# Shaping a minibinder against an actinomycete protein phosphatase

A tryptophan offers its broad ring from a loop of the target, a protein phosphatase from Actinomycetes. The site also includes tyrosines, a histidine and several charged side chains.

Target sequence: MVTRIGPAPMADEPWNEIVGGLSMGGHWVRGGVPVVVRAEFDVVVSLFQREGHGPGTDVEHHYLNIPDRPLLPEQLDEVFRLAELTAGAVDSGRRVLVRCEYGYNRSGLVVAGALGRLGYPVADAIELVRRRRSEWALHNQAFVEYLTNGHPGPHSA

Starting 65-residue minibinder: MKEEFERRKQYIVDLYKSGKLSSMEFLQKMNELKNFVYDNYPEEAEEKTDIIYPTMHEAHKELKR

A model of the two together, with the target as the first chain:
């Protein structure tokens, strides 16, 4: 029997491109090998961070420490601010990586939010994230509800 | 409370490996267990739940064999 790491939770790739200019990832690949980001991206958004995983010191890096659990209102506000920043960077032709520890829920929330800012209907954004990254992406139902029940579209402020 | 966490975790794993849960159902039940620990045993929750993703990954690898 051939064991295959298909759309399995431990990805074969250090990150996956969701749409042009926007990639999603975790800190680990097959077998627990660390992902080290250097200068492959113009902007990195981290919702989990560990020493030794980059990005390089010259790379624009945004860090927001949030749990993979229901979020406080102020945490959610910061998530959607990062989604707007991400969408803007992608719209400007920059290469963006959004990452968390495993590349499923927290990074999925920011990426799907950014896709909403780029004009994708929420259901299409969620489906695209799951198809391009992992079927395990956005299995946290609280995060799905934030995308569907909030208004992740353009912020009027 | 560690015995209750271990029993519930193993029960969910057993259901998944026996084919009684879809992949998404498995992940959702493990997430519910995580939330239960945080809700009821907040001081122990981070330590107890650190193994949830490794458990899910290992069970998935075993099922795909």
């Amino acid at each position: 029997m051939v064991t295959r790491i298909g759309p399995a939770p431990m990805a074969d790739e250090p990150w996956n491109e969701i749409v042009g200019g926007l990639s999603m990832g975790g800190h680990w690949v097959r077998g627990g090998v660390p992902v080290v980001v250097r200068a492959e991206f113009d902007v990195v958004v981290s919702l989990f961070q560990r020493e030794g995983h980059g990005p390089g010191t010259d790379v624009e890096h945004h860090y927001l420490n949030i749990p993979d659990r229901p979020l406080l209102p102020e945490q959610l506000d910061e998530v959607f601010r990062l989604a707007e920043l991400t969408a803007g960077a992608v719209d400007s032709g920059r290469r963006v990586l959004v990452r968390c520890e495993y590349g499923y829920n927290r990074s999925g929330l920011v990426v799907a939010g950014a896709l909403g800012r780029l004009g994708y209907p929420v259901a299409d954004a969620i489906e695209l994230v799951r198809r391009r990254r992992s079927e395990w992406a956005l299995h946290n139902q609280a995060f799905v509800e934030y995308l569907t029940n909030g208004h992740p579209g353009p912020h009027s402020a | 409370m560690k015995e209750e966490f271990e029993r519930r975790k193993q029960y969910i794993v057993d259901l998944y490996k026996s084919g009684k849960l879809s992949s998404m159902e498995f992940l959702q039940k493990m997430n519910e267990l995580k939330n239960f620990v945080y809700d009821n045993y907040p001081e122990e929750a981070e330590e107890k739940t650190d193994i949830i993703y490794p458990t899910m990954h290992e069970a998935h690898k075993e099922l795909k064999r």

All structures and binding effects described here are predicted by computer rather than measured. The binder meets the target with its second helix (including L27, K34 and Y38) and its third (including Y53, H57 and H60). Each design modifies the best design so far. Changed residues always belong to the binder, and their contact partners to the target.

## K61->R

K61, on helix 3, has no lasting target contact. With arginine, predicted affinity rises, and the change is kept. R61 only grazes target A8, too little to explain the gain.

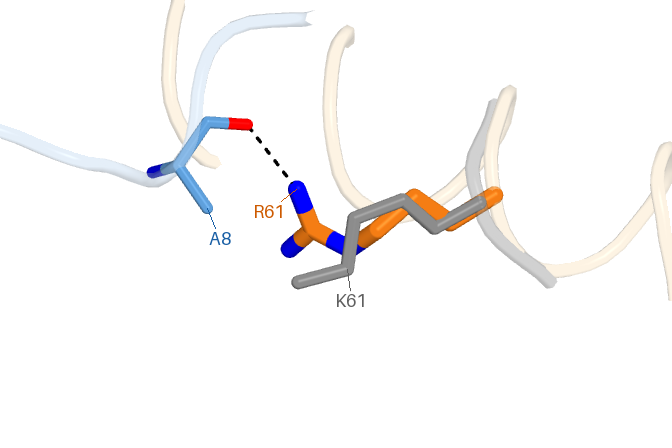
K61->R near target A8, with the old side chain gray, the new one orange and the target blue. Here and below, any dashes link polar atoms that lie close in one sampled model; the description keeps to bonds found in a majority of the models.

## P54->K and H60->F

On helix 3, P54 brushes target P7, while H60 rests against M10 and W136. The pair is predicted to destabilize the complex and is dropped. K54 makes no stable contact, and F60 lies against E135 and W136. The binder shifts and its Y53 loses hydrogen bonds to D68, N105 and H139, which probably outweighs a new salt bridge from binder K64 to E135.

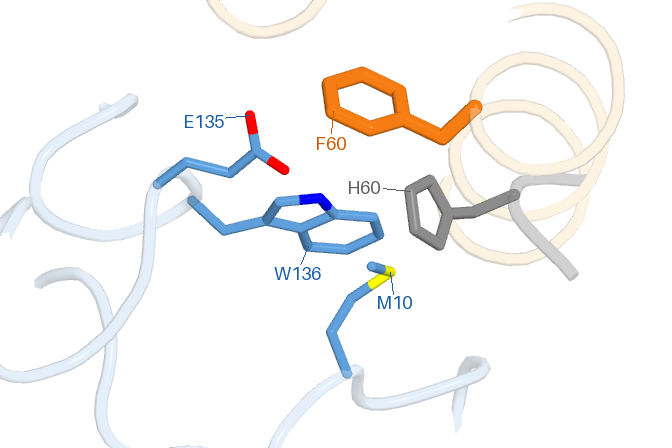
H60->F with target M10, E135 and W136.

## H60->F

This design replaces only the histidine that touches M10 and W136. Predicted affinity falls sharply. F60 again meets E135 and W136 in a shifted pose, and binder Y53 loses its hold on D68, Y104 and N105. The comparison suggests that P54->K softened the previous loss.

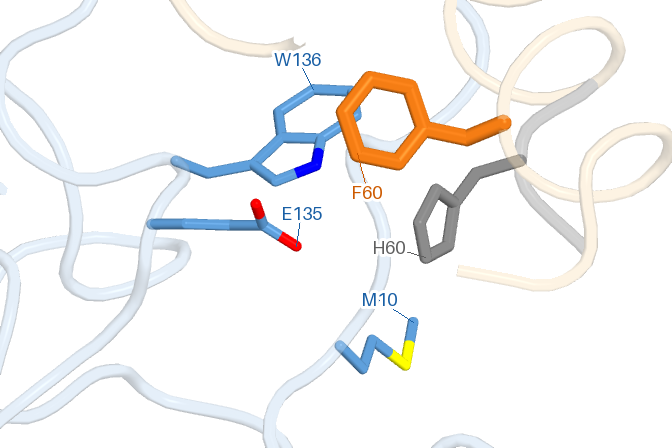
H60->F beside target M10, E135 and W136.

## Y53->F

Y53 nestles against target Y102, Y104 and H139 and hydrogen-bonds to D68, N105 and H139. Removing its hydroxyl lowers predicted affinity. F53 keeps the ring contacts, so the missing hydrogen bonds are the likely cause.

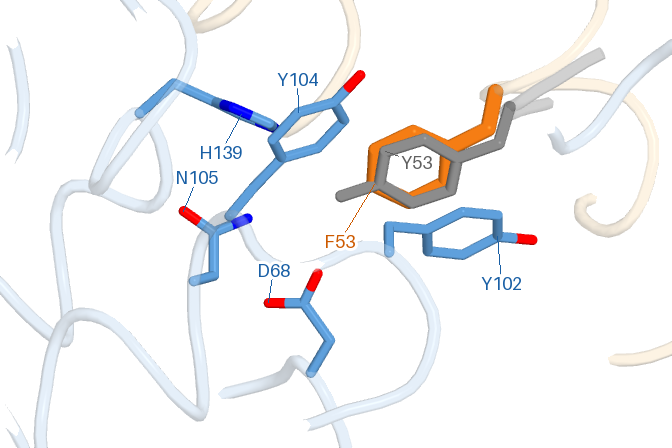
Y53->F among target D68, Y102, Y104, N105 and H139.

## N31->R and Y38->I

On helix 2, N31 just reaches target D68 and N140, and Y38 leans on R69. These changes are predicted to destabilize the complex greatly. No reliable pose emerges, so the cause stays open.

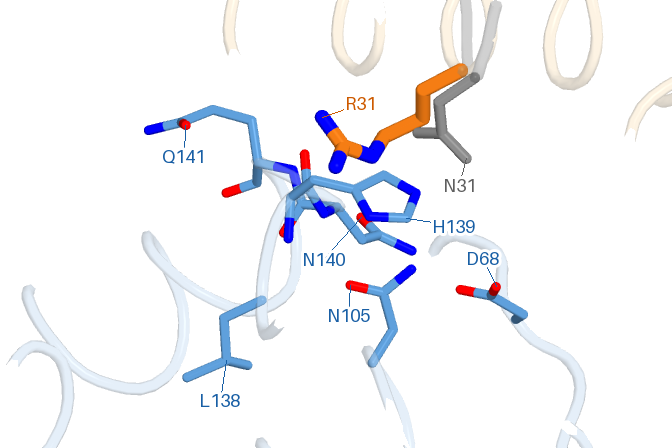
N31->R, laid onto the earlier pose, near target D68, N105 and N140.

## M24->Q, N31->Q, P54->K and H60->F

M24, on helix 2, touches target H139, and H60 touches M10 and W136. N31 skims D68 and N140, as P54 does P7. Predicted affinity rises, and all four changes join R61 in the best design so far.

In a shifted pose, Q31 hydrogen-bonds to the D68 backbone and N105 and lies against N140. F60 covers P9 and W136, while Q24 and K54 have no steady partners. Binder K34 trades its bond to the D68 backbone for one to H139, which binder Y53 stops bonding. Glutamine's longer reach may explain why two previously unfavorable changes are now tolerated, though this design alone cannot assign credit.

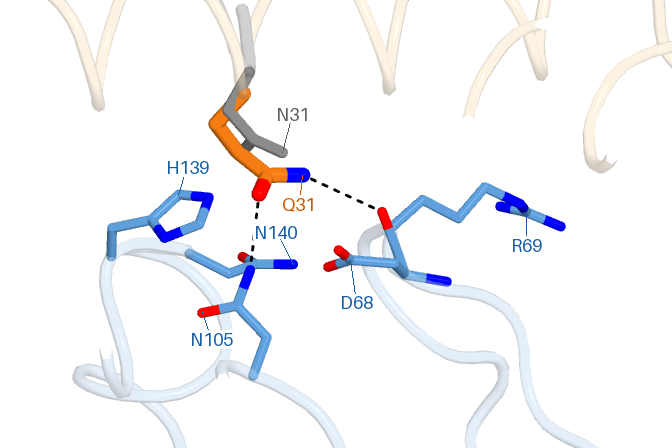
N31->Q with target D68, N105 and N140.

## S22->T and L27->Y

S22 sits in a loop without a regular partner, and L27 lies against target W136 and H139. Predicted affinity drops steeply, and the binder's placement becomes uncertain. Tyrosine may be too bulky here, but its effect is not isolated.

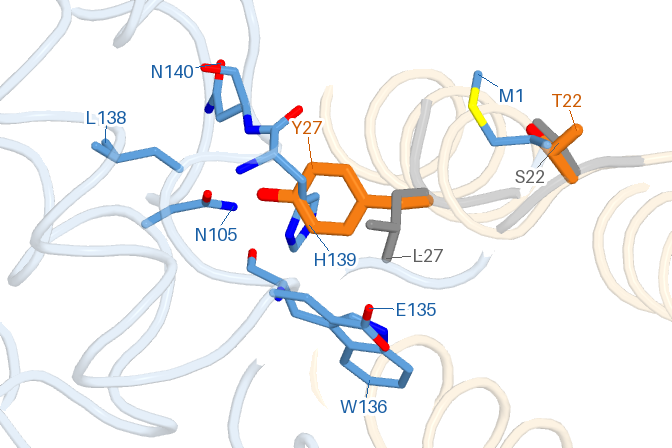
L27->Y and S22->T, laid onto the earlier pose, near target W136 and H139.

## K34->G, E46->Q, D50->E and F60->Q

K34 forms a salt bridge with target D68 and bonds to H139. On helix 3, E46 touches F48, D50 pairs with target R50 near the like-charged E101, and F60 covers P9 and W136. The set is predicted to destabilize the complex.

Q46 gains a hydrogen bond to E101, and E50 keeps the salt bridge. However, the pose moves, G34 loses the lysine's contacts, Q60 loses P9, and binder Y53 releases N105. These losses plausibly dominate.

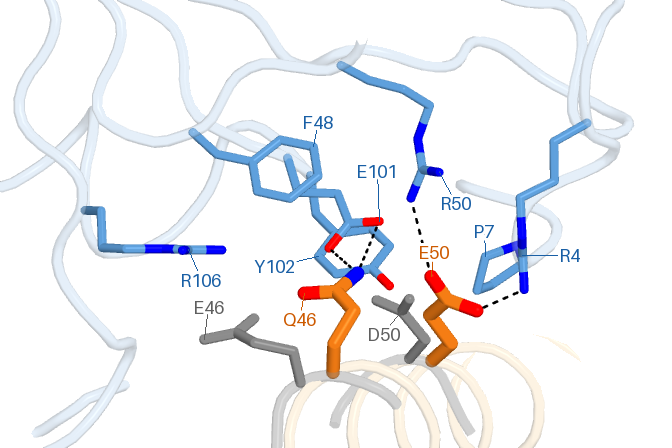
D50->E and E46->Q with target F48, R50 and E101.

## Y53->R

Y53 now bonds to target D68 and N105, with its ring against Y102, Y104 and H139. With arginine, predicted affinity falls. R53 touches only Y102, suggesting that a positive charge near acidic D68 cannot replace the ring and hydroxyl.

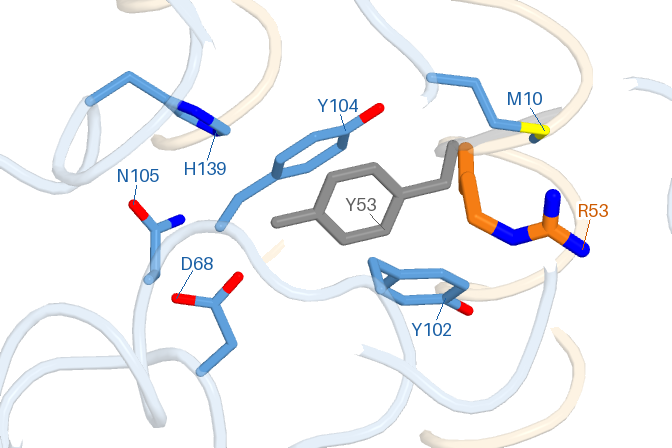
Y53->R among target D68, Y102, Y104 and H139.

## Q28->D, Q31->V, E46->D and Y53->M

Q28, on helix 2, bonds to the backbone of target H139. Q31 and Y53 both bond to D68 and N105, and E46 touches F48. A large fall in predicted affinity follows, with no dependable pose. Valine and methionine cannot reproduce the bonds to D68 and N105, which may contribute.

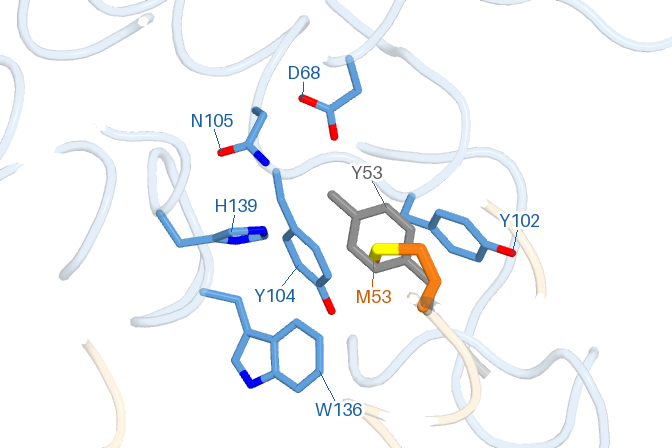
Y53->M with target D68, Y102, Y104 and N105.

## Q31->N

Q31, which links the target's D68 backbone and N105, returns to asparagine. This is predicted to destabilize the complex strongly. N31 touches H139 and N140 but makes neither hydrogen bond. Its amide sits on a chain one carbon shorter, so reach appears decisive.

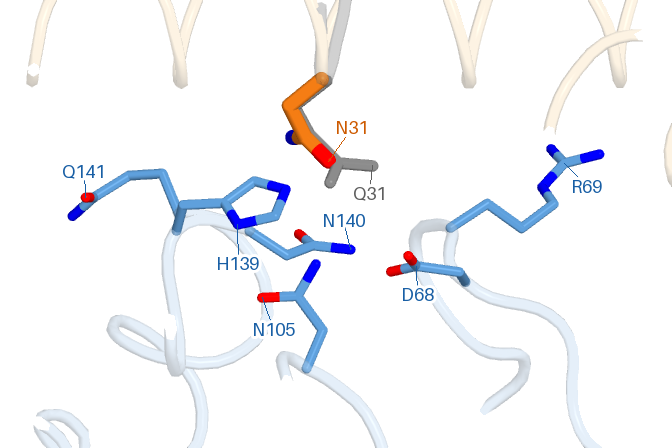
Q31->N near target D68, N105, H139 and N140.

## L27->I, Q28->K, Y53->W and F60->Y

L27 and F60 both touch target W136, Q28 bonds to the H139 backbone, and Y53 bonds to D68 and N105. Predicted affinity falls far. I27, W53 and Y60 retain the old packing partners, but the hydrogen bonds from positions 28 and 53 vanish. Packing alone seems insufficient.

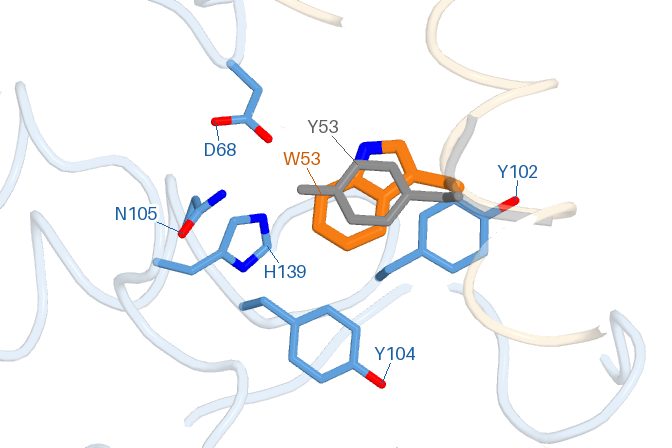
Y53->W among target D68, Y102, Y104, N105 and H139.

## Q31->H, Y38->W, Y53->Q and M56->I

Q31 and Y53 share target D68 and N105, Y38 rests on P67 and R69, and M56, on helix 3, meets W136. The combination is predicted to destabilize the complex severely. Without a trustworthy pose, no single change can be blamed.

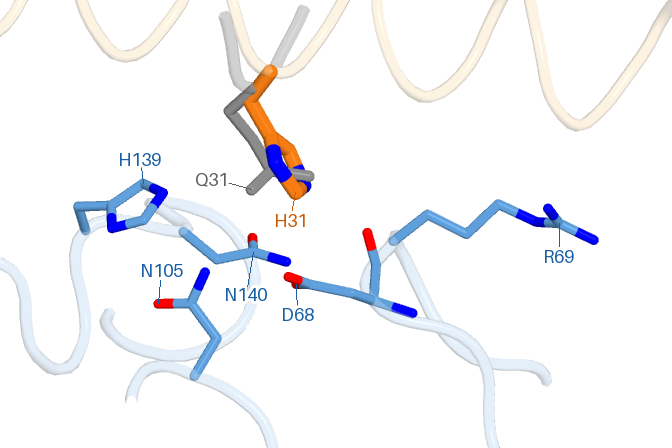
Q31->H beside target D68, N105 and N140.

## S22->W and M56->L

S22 has no consistent target contact, while M56 presses on W136. Predicted affinity plunges, leaving the pose unresolved. Branched leucine may fit less well than flexible methionine, or the new tryptophan may crowd the binder's loop.

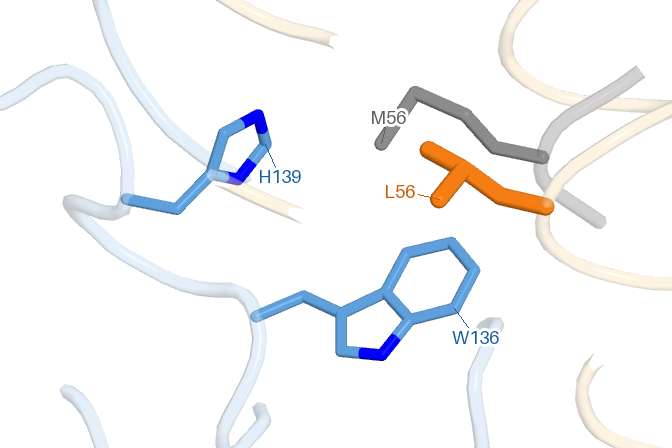
M56->L with target W136 and H139.

## L27->V, K34->L, E46->L and K64->L

L27 touches target W136 and H139, K34 pairs with D68, and E46 meets F48. K64, at the end of helix 3, has no fixed partner. Predicted affinity falls heavily, and no convincing pose is found. Removing the charge that faces D68 is one possible cause.

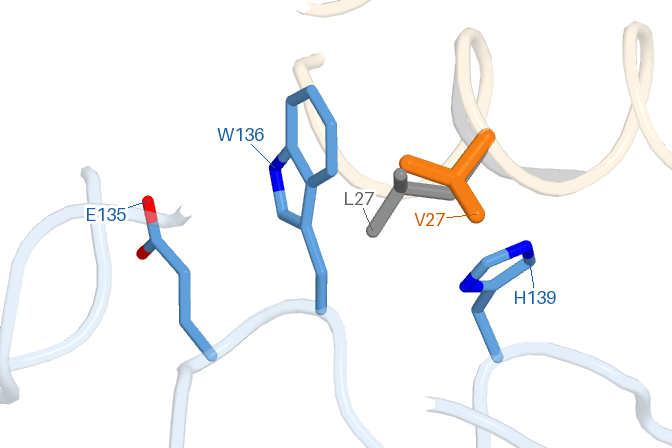
L27->V, laid onto the earlier pose, near target E135, W136 and H139.

## L27->A, Q31->S, A45->S and F60->H

L27 and F60 contact target W136, and Q31 bonds to D68 and N105. A45, on helix 3, lacks a steady contact. The changes are predicted to destabilize the complex markedly.

The binder shifts, with A27 and H60 still on W136 and S45 grazing R69. S31 bonds to the H139 backbone instead of D68 and N105, again suggesting that a short side chain cannot do glutamine's job.

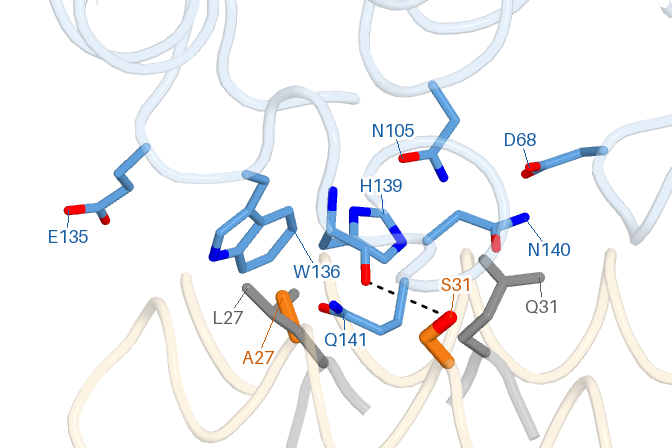
Q31->S and L27->A with target D68, N105, W136 and H139.

## S23->Y, L27->A, Q31->T and K34->L

On helix 2, S23 currently has no firm contact, L27 meets target W136 and H139, and Q31 and K34 engage D68. Predicted affinity is far lower, and the pose is in doubt. Removing both of these links to D68 may be part of the reason.

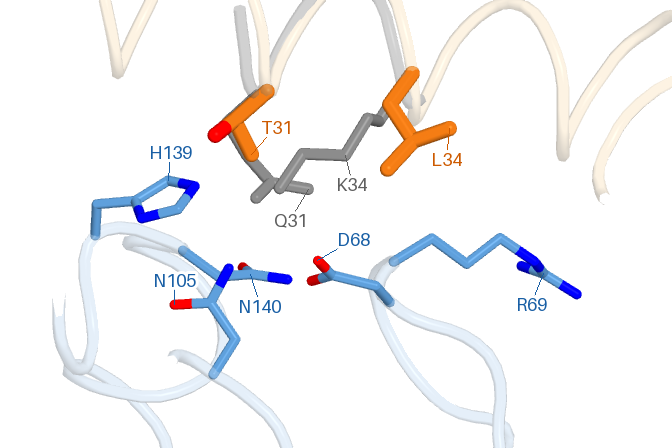
Q31->T and K34->L, laid onto the earlier pose, near target D68, N105 and H139.

## T49->V and K64->S

Neither T49 nor K64, both on helix 3, holds a contact with the target. The pair is predicted to stabilize the complex and is kept. V49 and S64 also lack steady partners, so contacts do not explain the gain.

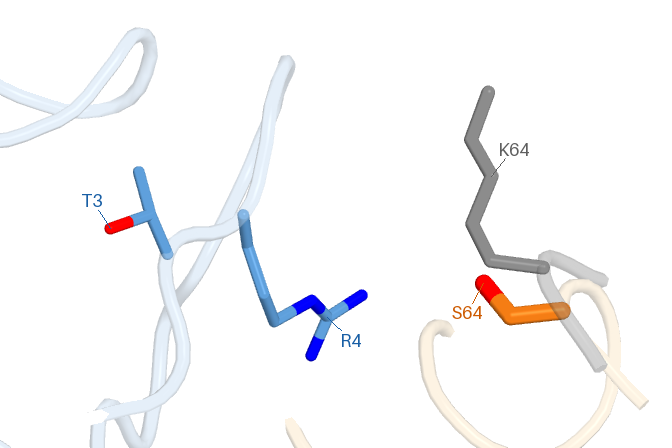
K64->S with target T3 and R4.

## The best design overall

The best design carries M24->Q, N31->Q, T49->V, P54->K, H60->F, K61->R and K64->S. Its predicted affinity is far above that of the start, and its interface is modelled with confidence.

Final sequence: MKEEFERRKQYIVDLYKSGKLSSQEFLQKMQELKNFVYDNYPEEAEEKVDIIYKTMHEAFRELSR

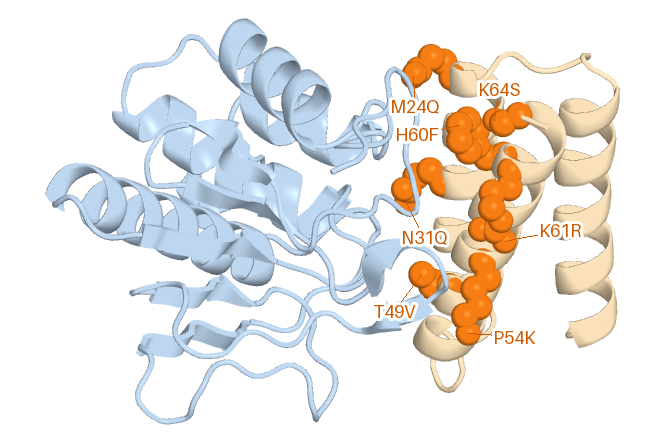
The final complex, with the target pale blue, the binder pale orange and changed side chains as orange spheres.

## What this target wants

The predictions favor well-placed hydrogen bonds to target D68 and N105. Single changes give the clearest evidence: binder position 31 favors glutamine's long amide, and position 53 favors tyrosine, whose hydroxyl bonds while its ring meets Y102, Y104 and H139.

Around target W136, the favored design places L27, M56, H57 and F60, although phenylalanine succeeds only alongside other changes. Binder K34 and D50 supply opposite charges to target D68 and R50, and binder Y38 covers the loop from P67 to R69. Support for these positions is less direct, resting on combined changes or modelled contacts.

The predictions argue against shortening Q31, replacing Y53, or moving the binder in ways that break their hydrogen bonds, even when new contacts appear elsewhere.